# Side-chain chemistry at a nanobody–glyoxalase interface

How can a binder cover exposed hydrophobic side chains without stranding the charges beside them? This site on glyoxalase posed that problem: its helices mixed leucines and a valine with acidic and basic residues, next to a short strand. Burying nonpolar surface is generally favorable, but a polar group that loses its water needs a new partner.

Target sequence: MNDRENDLVKARPQISPKSISENMSNDERFQNSTLRPVIKLQSSLLIAAFRNYIIKRKNVFYDLSLEKRLQYIENAIQKDMKFRNSLKGMIIGQFTLKEYQEYIQNSSPLNKRMMNIVVERLKDNVLLFEKDVSFTAVI

Starting nanobody (VHH, 117 residues): QLQLVESGGGLVQAGGSLRLSCTASGSSRSMGWFRQGPGKEREFVASINVSDGDTYYVDSVKGRFTISRDNAKNTLYLQMNSLKSEDTAVYYCAALELTPSYSAIHWGKGTRVTVSS

Predicted structure:
């Protein structure tokens, strides 16, 4: 029987080893070793959650220019606490117990790093957010 | 300022293939292809996230078009197979420039693709 910790880490995508070095701060290390891999793993779910957010706000997002869509993404994550907290839960739920124990020792700065990466990830996909677009895995 | 130069457009018979290229003068966070057909608004075709290589396609091109990128050359490609007359359009390269304090969409001038029946 596999334990939860082993299964969670095994599921994560490979992140470049060069992104982790002995010169980085503890917060930067946690960001590169935990936050980035987990957020990449959760990417399709975060995108789906944002599509649902758009639907619940009457699809106004699709009437915006690409530049205004970038601002909309920022506002949804930074100003809508209910949505922000739901995304935070989707990410923290993938932490090992050890990672959670590290996280709670320094949660305020790590939350800022976490949400900045989520905003960045959604913005990276701004070209994707059209009504008739589907995700296609690279084959 | 980030500049995008498309190439590879032309005239092709239905069922044929073309490969579009877009060379960027600098780095970007994601890149994509849009197209504008005669009398139509510009529409999304495909995009790629530069950092992880994830790709996305509009349903009408899925299985026929493949987006890819050469990171060393800052060059985006669109391999277009099984072309249809409805694929006739000017194809535009788009790139997202993103930093913590700045975001912008950059556009190329476009390359024309004509699919004859």
């Amino acid at each position: 029987m596999n334990d939860r910790e082993n299964d969670l880490v095994k599921a994560r995508p490979q992140i470049s080893p060069k992104s982790i070095s002995e010169n980085m701060s503890n917060d930067e290390r946690f960001q590169n070793s935990t936050l980035r891999p987990v957020i990449k793993l959760q990417s399709s779910l975060l995108i789906a959650a944002f599509r649902n957010y758009i639907i619940k706000r009457k699809n106004v997002f699709y009437d915006l220019s690409l530049e205004k869509r970038l601002q909309y993404i920022e506002n949804a994550i930074q100003k809508d606490m209910k949505f922000r907290n739901s995304l935070k839960g989707m990410i923290i739920g993938q932490f090992t117990l050890k990672e959670y124990q590290e996280y709670i020792q320094n949660s305020s700065p790590l939350n800022k790093r976490m949400m900045n990466i989520v905003v960045e990830r959604l913005k990276d996909n701004v070209l994707l957010f059209e009504k008739d677009v589907s995700f296609t895995a690279v084959i | 300022q980030l500049q995008l130069v498309e190439s590879g457009g032309g005239l092709v018979q239905a069922g044929g293939s073309l490969r579009l290229s877009c060379t960027a003068s600098g780095s970007s966070r994601s890149m994509g292809w849009f197209r504008q057909g005669p009398g139509k608004e510009r529409e999304f075709v495909a995009s790629i996230n530069v950092s992880d290589g994830d790709t996305y396609y509009v349903d009408s091109v899925k299985g026929r078009f493949t987006i890819s990128r050469d990171n060393a050359k800052n060059t985006l490609y669109l391999q277009m197979n099984s072309l249809k007359s409805e694929d006739t359009a000017v194809y535009y390269c788009a790139a997202l420039e993103l930093t913590p304090s700045y975001s912008a969409i950059h556009w190329g001038k476009g390359t024309r693709v004509t699919v004859s029946s």

All structures were computed, and each mutation's effect was inferred from those predictions rather than measured. Numbering runs sequentially along each chain, not by an antibody scheme. Each round modified the best design so far, called the incumbent, and was compared with it.

## 1. A94I and L96F

For the A94I/L96F variant, predicted binding improved greatly, and it became the incumbent. Binder L96 had rested against target L70, D124 and V126; the larger F96 kept these helical partners and also reached L66 and L127. Binder I94 packed against target L127, which alanine had only grazed.

The pose shifted, and binder N49 gained a hydrogen bond to target N125, while binder R29 lost its salt bridge to target E120. Fuller coverage of the leucines plausibly helped, but this round could not apportion credit between the mutations.

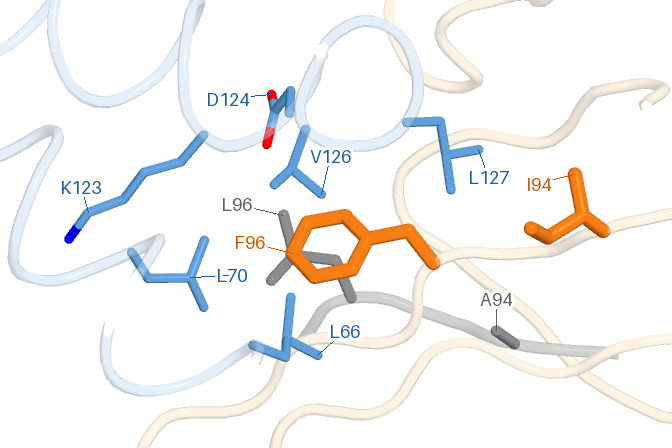
L96F and A94I near target L66, L70, V126 and L127, with old side chains gray, new ones orange and target residues blue. These views use one predicted model apiece and draw its polar contacts as dashes; the text counts only contacts that most of the models share.

## 2. R29E and Y56T

Swapped into the incumbent, R29E and Y56T severely impaired predicted binding and were dropped. Binder R29 had formed a salt bridge with target D124, and binder Y56 had lain against target I47, N125 and L128. The variant could not be placed reliably. Charge repulsion, loss of the aromatic surface, or both could have been responsible.

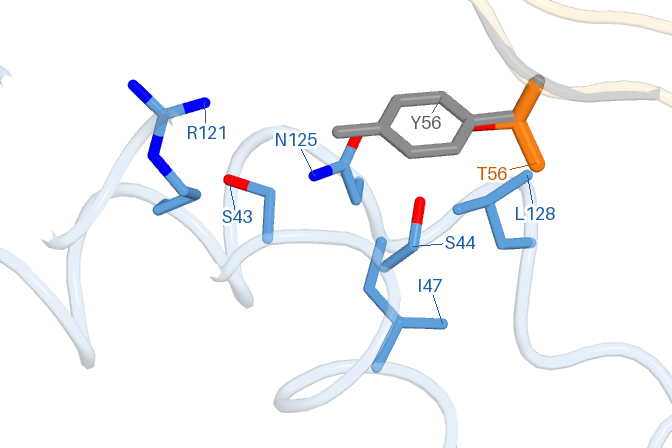
Y56T laid onto the earlier design's pose, near target I47, N125 and L128.

## 3. F96L

The reversion F96L had an unfavorable predicted effect on binding, so F96 stayed. Leucine retained target L70, D124 and V126 but no longer reached L66 or L127, and the pose moved. Because binder I94 was unchanged, this comparison isolated position 96 and suggested that the ring's wider reach mattered.

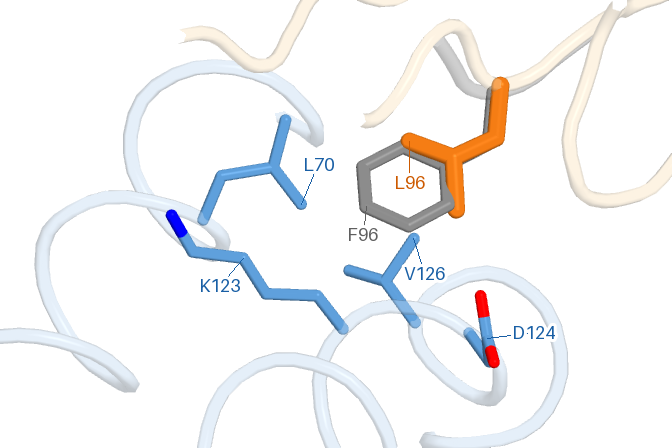
F96L near target L70, D124 and V126, with the old binder laid onto the new pose.

## 4. S103W

With S103W in place, recognition of the target was expected to deteriorate sharply, and the incumbent stood. Binder S103 had touched target L66, whereas tryptophan spread over L66, E67 and L70. The added contacts did not explain the loss, although a bulky ring might have crowded the site or shielded E67 from water.

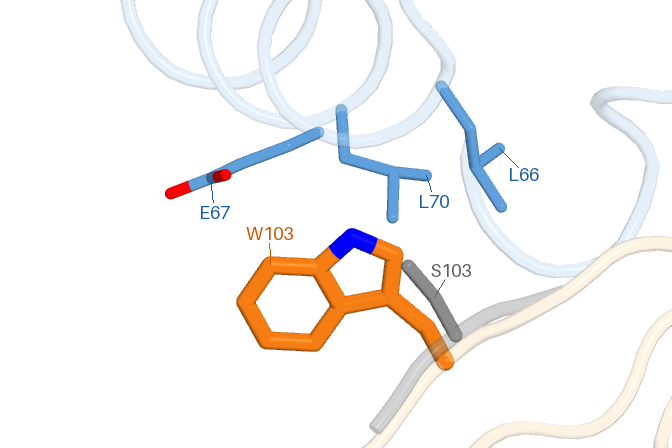
S103W beside target L66, E67 and L70.

## 5. S30K

For the S30K variant, modelled binding weakened, and serine was retained. Lysine preserved serine's hydrogen bond to the backbone of target D124 and added packing there. However, the pose shifted, breaking the hydrogen bond from binder N49 to target N125 and the salt bridges from binder D52 and D54 to target R121 and K40, respectively. Those losses probably outweighed the local gain.

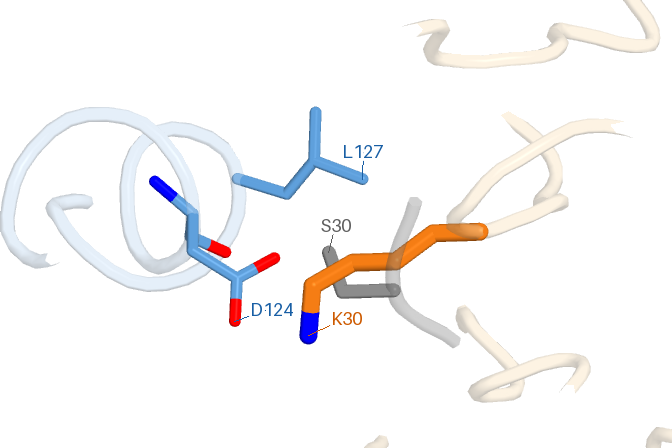
S30K beside target D124 and L127.

## 6. S103I

Introduced into the incumbent, S103I greatly reduced predicted binding and was discarded. Serine had sat against target L66, but the isoleucine variant gave no dependable pose to inspect. Together with round 4, this suggested that binder position 103 suited a small or polar side chain despite its hydrophobic neighbor.

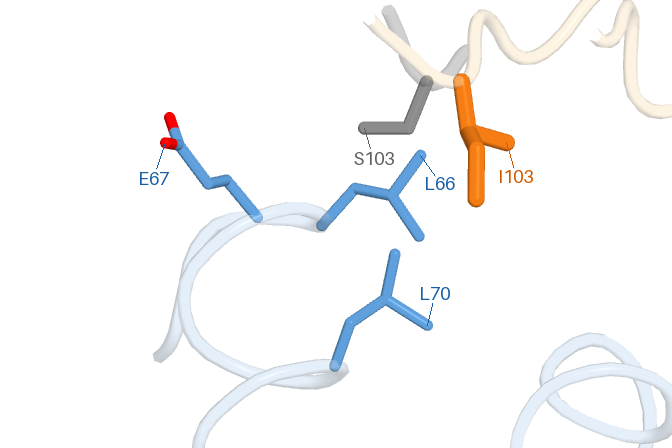
S103I laid onto the earlier design's pose, near target L66, E67 and L70.

## 7. M31W and I105V

The computed effect of M31W with I105V was strongly unfavorable, and neither was kept. Binder residue 31 only brushed target L127, before and after. Binder I105 had spanned target L66 and L127, whereas valine met L66 and E67. In the altered pose, binder D54 lost its salt bridges to target K40 and R121. Either mutation could have driven the rearrangement.

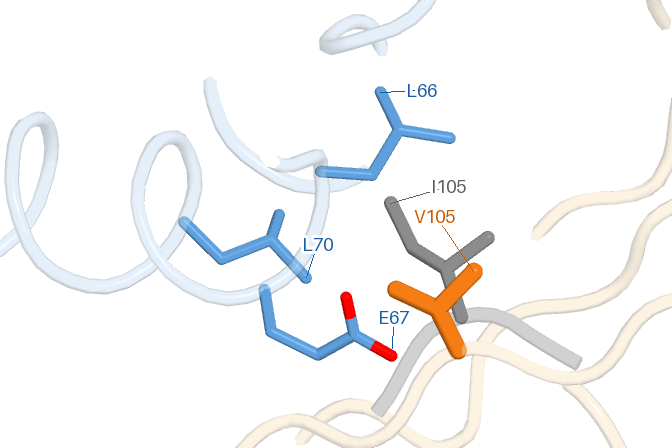
I105V near target L66, E67 and L70, with the old binder laid onto the new pose.

## 8. S30M

With S30M made, predicted recognition fell steeply, leaving the incumbent unchanged. Methionine lacks the hydroxyl with which binder S30 could hydrogen-bond to the backbone of target D124, and no trustworthy pose emerged. Since lysine had kept a hydrogen bond and still fared worse, side-chain length probably mattered too.

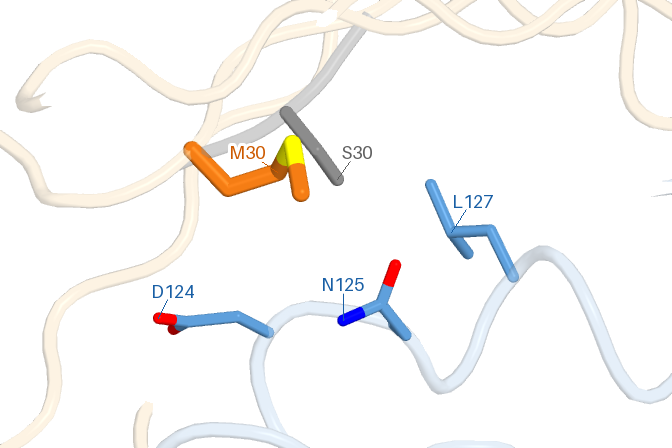
S30M near target D124, N125 and L127.

## 9. F96N

For the F96N variant, computed binding was far poorer, and phenylalanine remained. In a shifted pose, asparagine hydrogen-bonded to the backbone of target K123 but gave up the ring's packing against L66, L70, D124, V126 and L127. Binder S103 also left target L66. As in round 3, the likely lesson was that this patch favored broad nonpolar coverage.

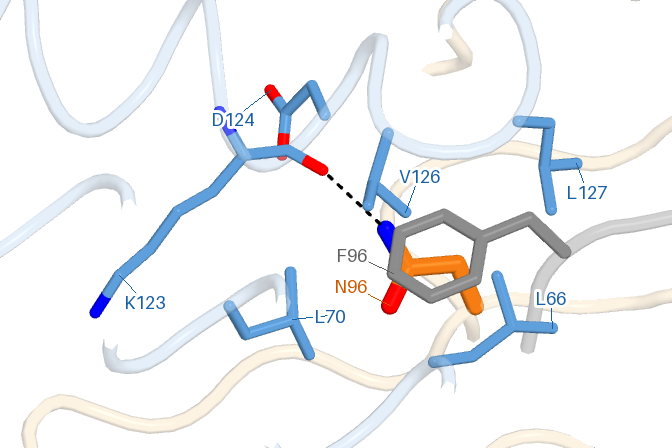
F96N among target L66, L70, K123, V126 and L127.

## 10. N49T

Swapped into the incumbent, N49T was predicted to impair binding severely and was rejected. Binder N49 had hydrogen-bonded to target N125; the shorter, branched threonine merely skimmed D124. The pose moved, and binder Y56 lost its packing against target I47 and N125. Threonine can form hydrogen bonds, but apparently lacked the reach or geometry for this one.

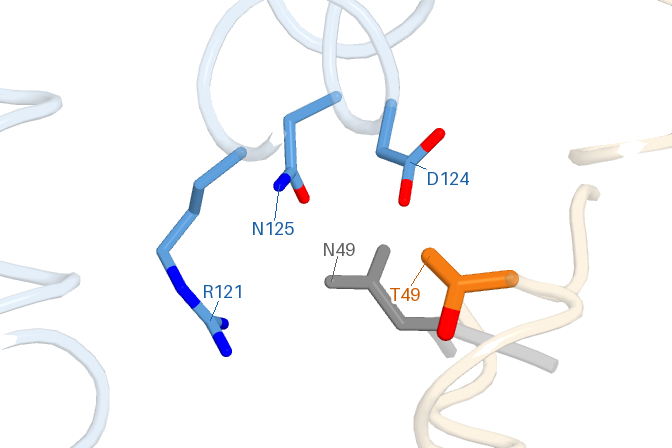
N49T near target R121, D124 and N125.

## 11. S47T and N49D

The pair S47T and N49D had a strongly unfavorable predicted effect and was not carried forward. Binder T47 packed against target L127 and L128, where serine had hardly met L128. Binder D49 lost the hydrogen bond to target N125, and the pose shifted. Aspartate resembles asparagine in shape but lacks its amide donor and adds a charge. That explanation agreed with round 10, although S47T could also have contributed.

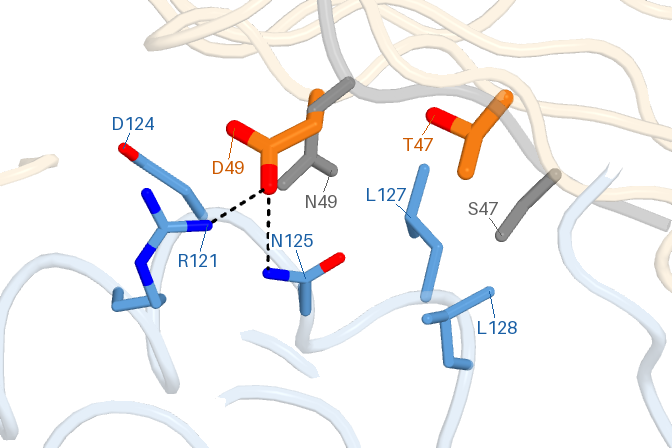
N49D and S47T near target D124, N125, L127 and L128.

## 12. R29Y

With R29Y introduced, recognition was expected to worsen greatly, so arginine stayed. Tyrosine could not reproduce the salt bridge from binder R29 to target D124, and the variant's placement was uncertain. Unlike round 2, this round isolated position 29, supporting a preference for positive charge opposite the acidic stretch of helix.

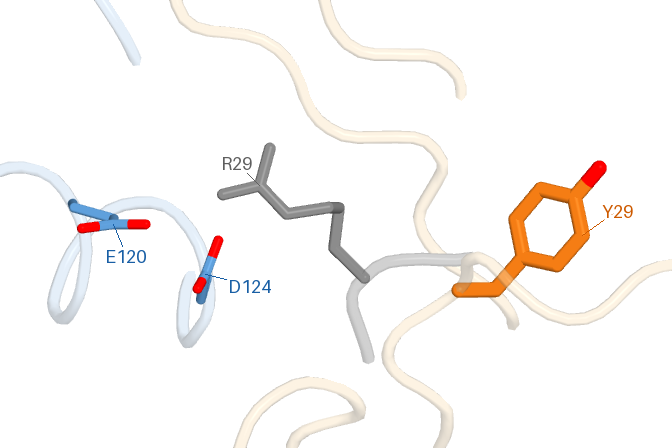
R29Y laid onto the earlier design's pose, near target E120 and D124.

## 13. D54I

For the D54I variant, predicted binding improved, making it the new incumbent. Binder D54 had formed salt bridges with target K40 and R121; isoleucine instead nestled against K40 and I139. Binder D52 gained packing against target R121, and binder Y56 a hydrogen bond to target N125. Exposed salt bridges often yield little after the cost of shedding water, so nonpolar contact may have been the better bargain.

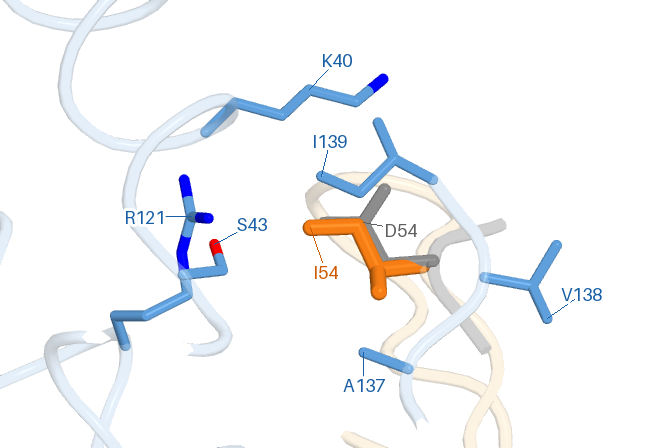
D54I near target K40, R121 and I139.

## 14. L98I

Placed in the incumbent, L98I sharply weakened modelled binding and was set aside. Binder L98 had made only glancing contact with target L70, and the variant had no reliable pose. The contacts did not explain so large a loss; branching nearer the backbone may have disturbed the binder's loop.

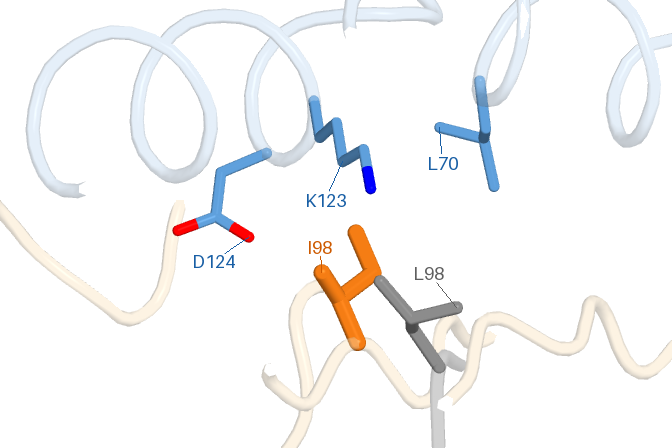
L98I near target L70, K123 and D124.

## 15. I94A

The reversion I94A had a favorable predicted effect on binding and was kept. Alanine gave up most of the contact with target L127, but binder F34 now packed there. Binder F44 gained a backbone hydrogen bond to target E130, and binder N49 settled against target D124. The smaller side chain may have allowed closer seating, which suggested that I94 had been a passenger in round 1.

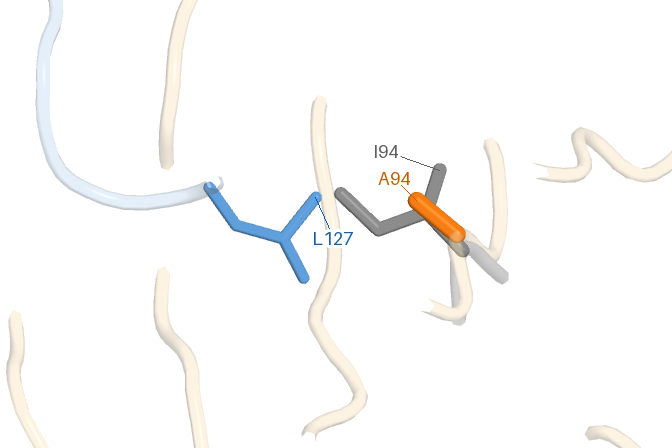
I94A beside target L127.

## The resulting design

The round 15 variant was the best overall. It differed from the start only by D54I and L96F, yet was predicted to bind far better, with a confidently modelled interface.

Final sequence: QLQLVESGGGLVQAGGSLRLSCTASGSSRSMGWFRQGPGKEREFVASINVSDGITYYVDSVKGRFTISRDNAKNTLYLQMNSLKSEDTAVYYCAAFELTPSYSAIHWGKGTRVTVSS

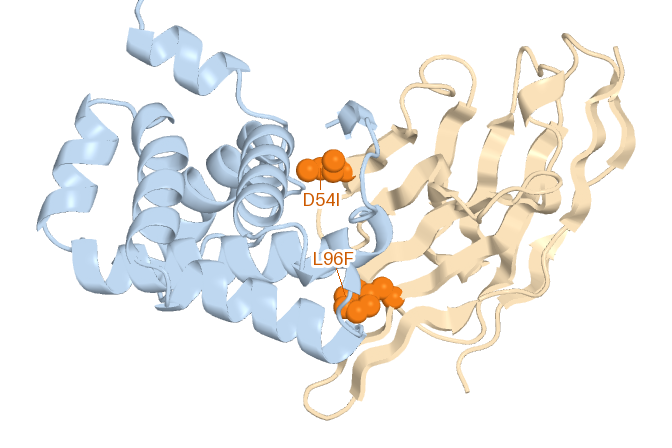
The whole final complex, with the target pale blue, the binder pale orange and the D54I and L96F side chains as orange spheres.

## What this target wanted from a binder

The predictions favored hydrophobic packing bordered by well-matched polar groups. At binder position 96, phenylalanine covered target L66, L70, V126 and L127 better than leucine or asparagine, with binder F34 and I105 alongside. At position 54, nonpolar isoleucine against target K40 and I139 was preferred to aspartate.

The favored polar residues on the binder were a cation at 29 for target E120 and D124, a small hydrogen-bond donor at 30 for the D124 backbone, and an amide at 49 for N125. In the final model, binder D52 also paired with target R121, binder Y56 covered target I47, L128 and F135, and binder T55, Y57 and D59 made backbone hydrogen bonds to target V138, T136 and S134. None of those binder residues was varied alone.

The predictions argued against long side chains at binder position 30, bulky hydrophobes at 103 and isoleucine at 98, and preferred alanine to isoleucine at 94. They also cautioned against judging a mutation by its new contacts alone, since a local gain could come with losses elsewhere in the interface.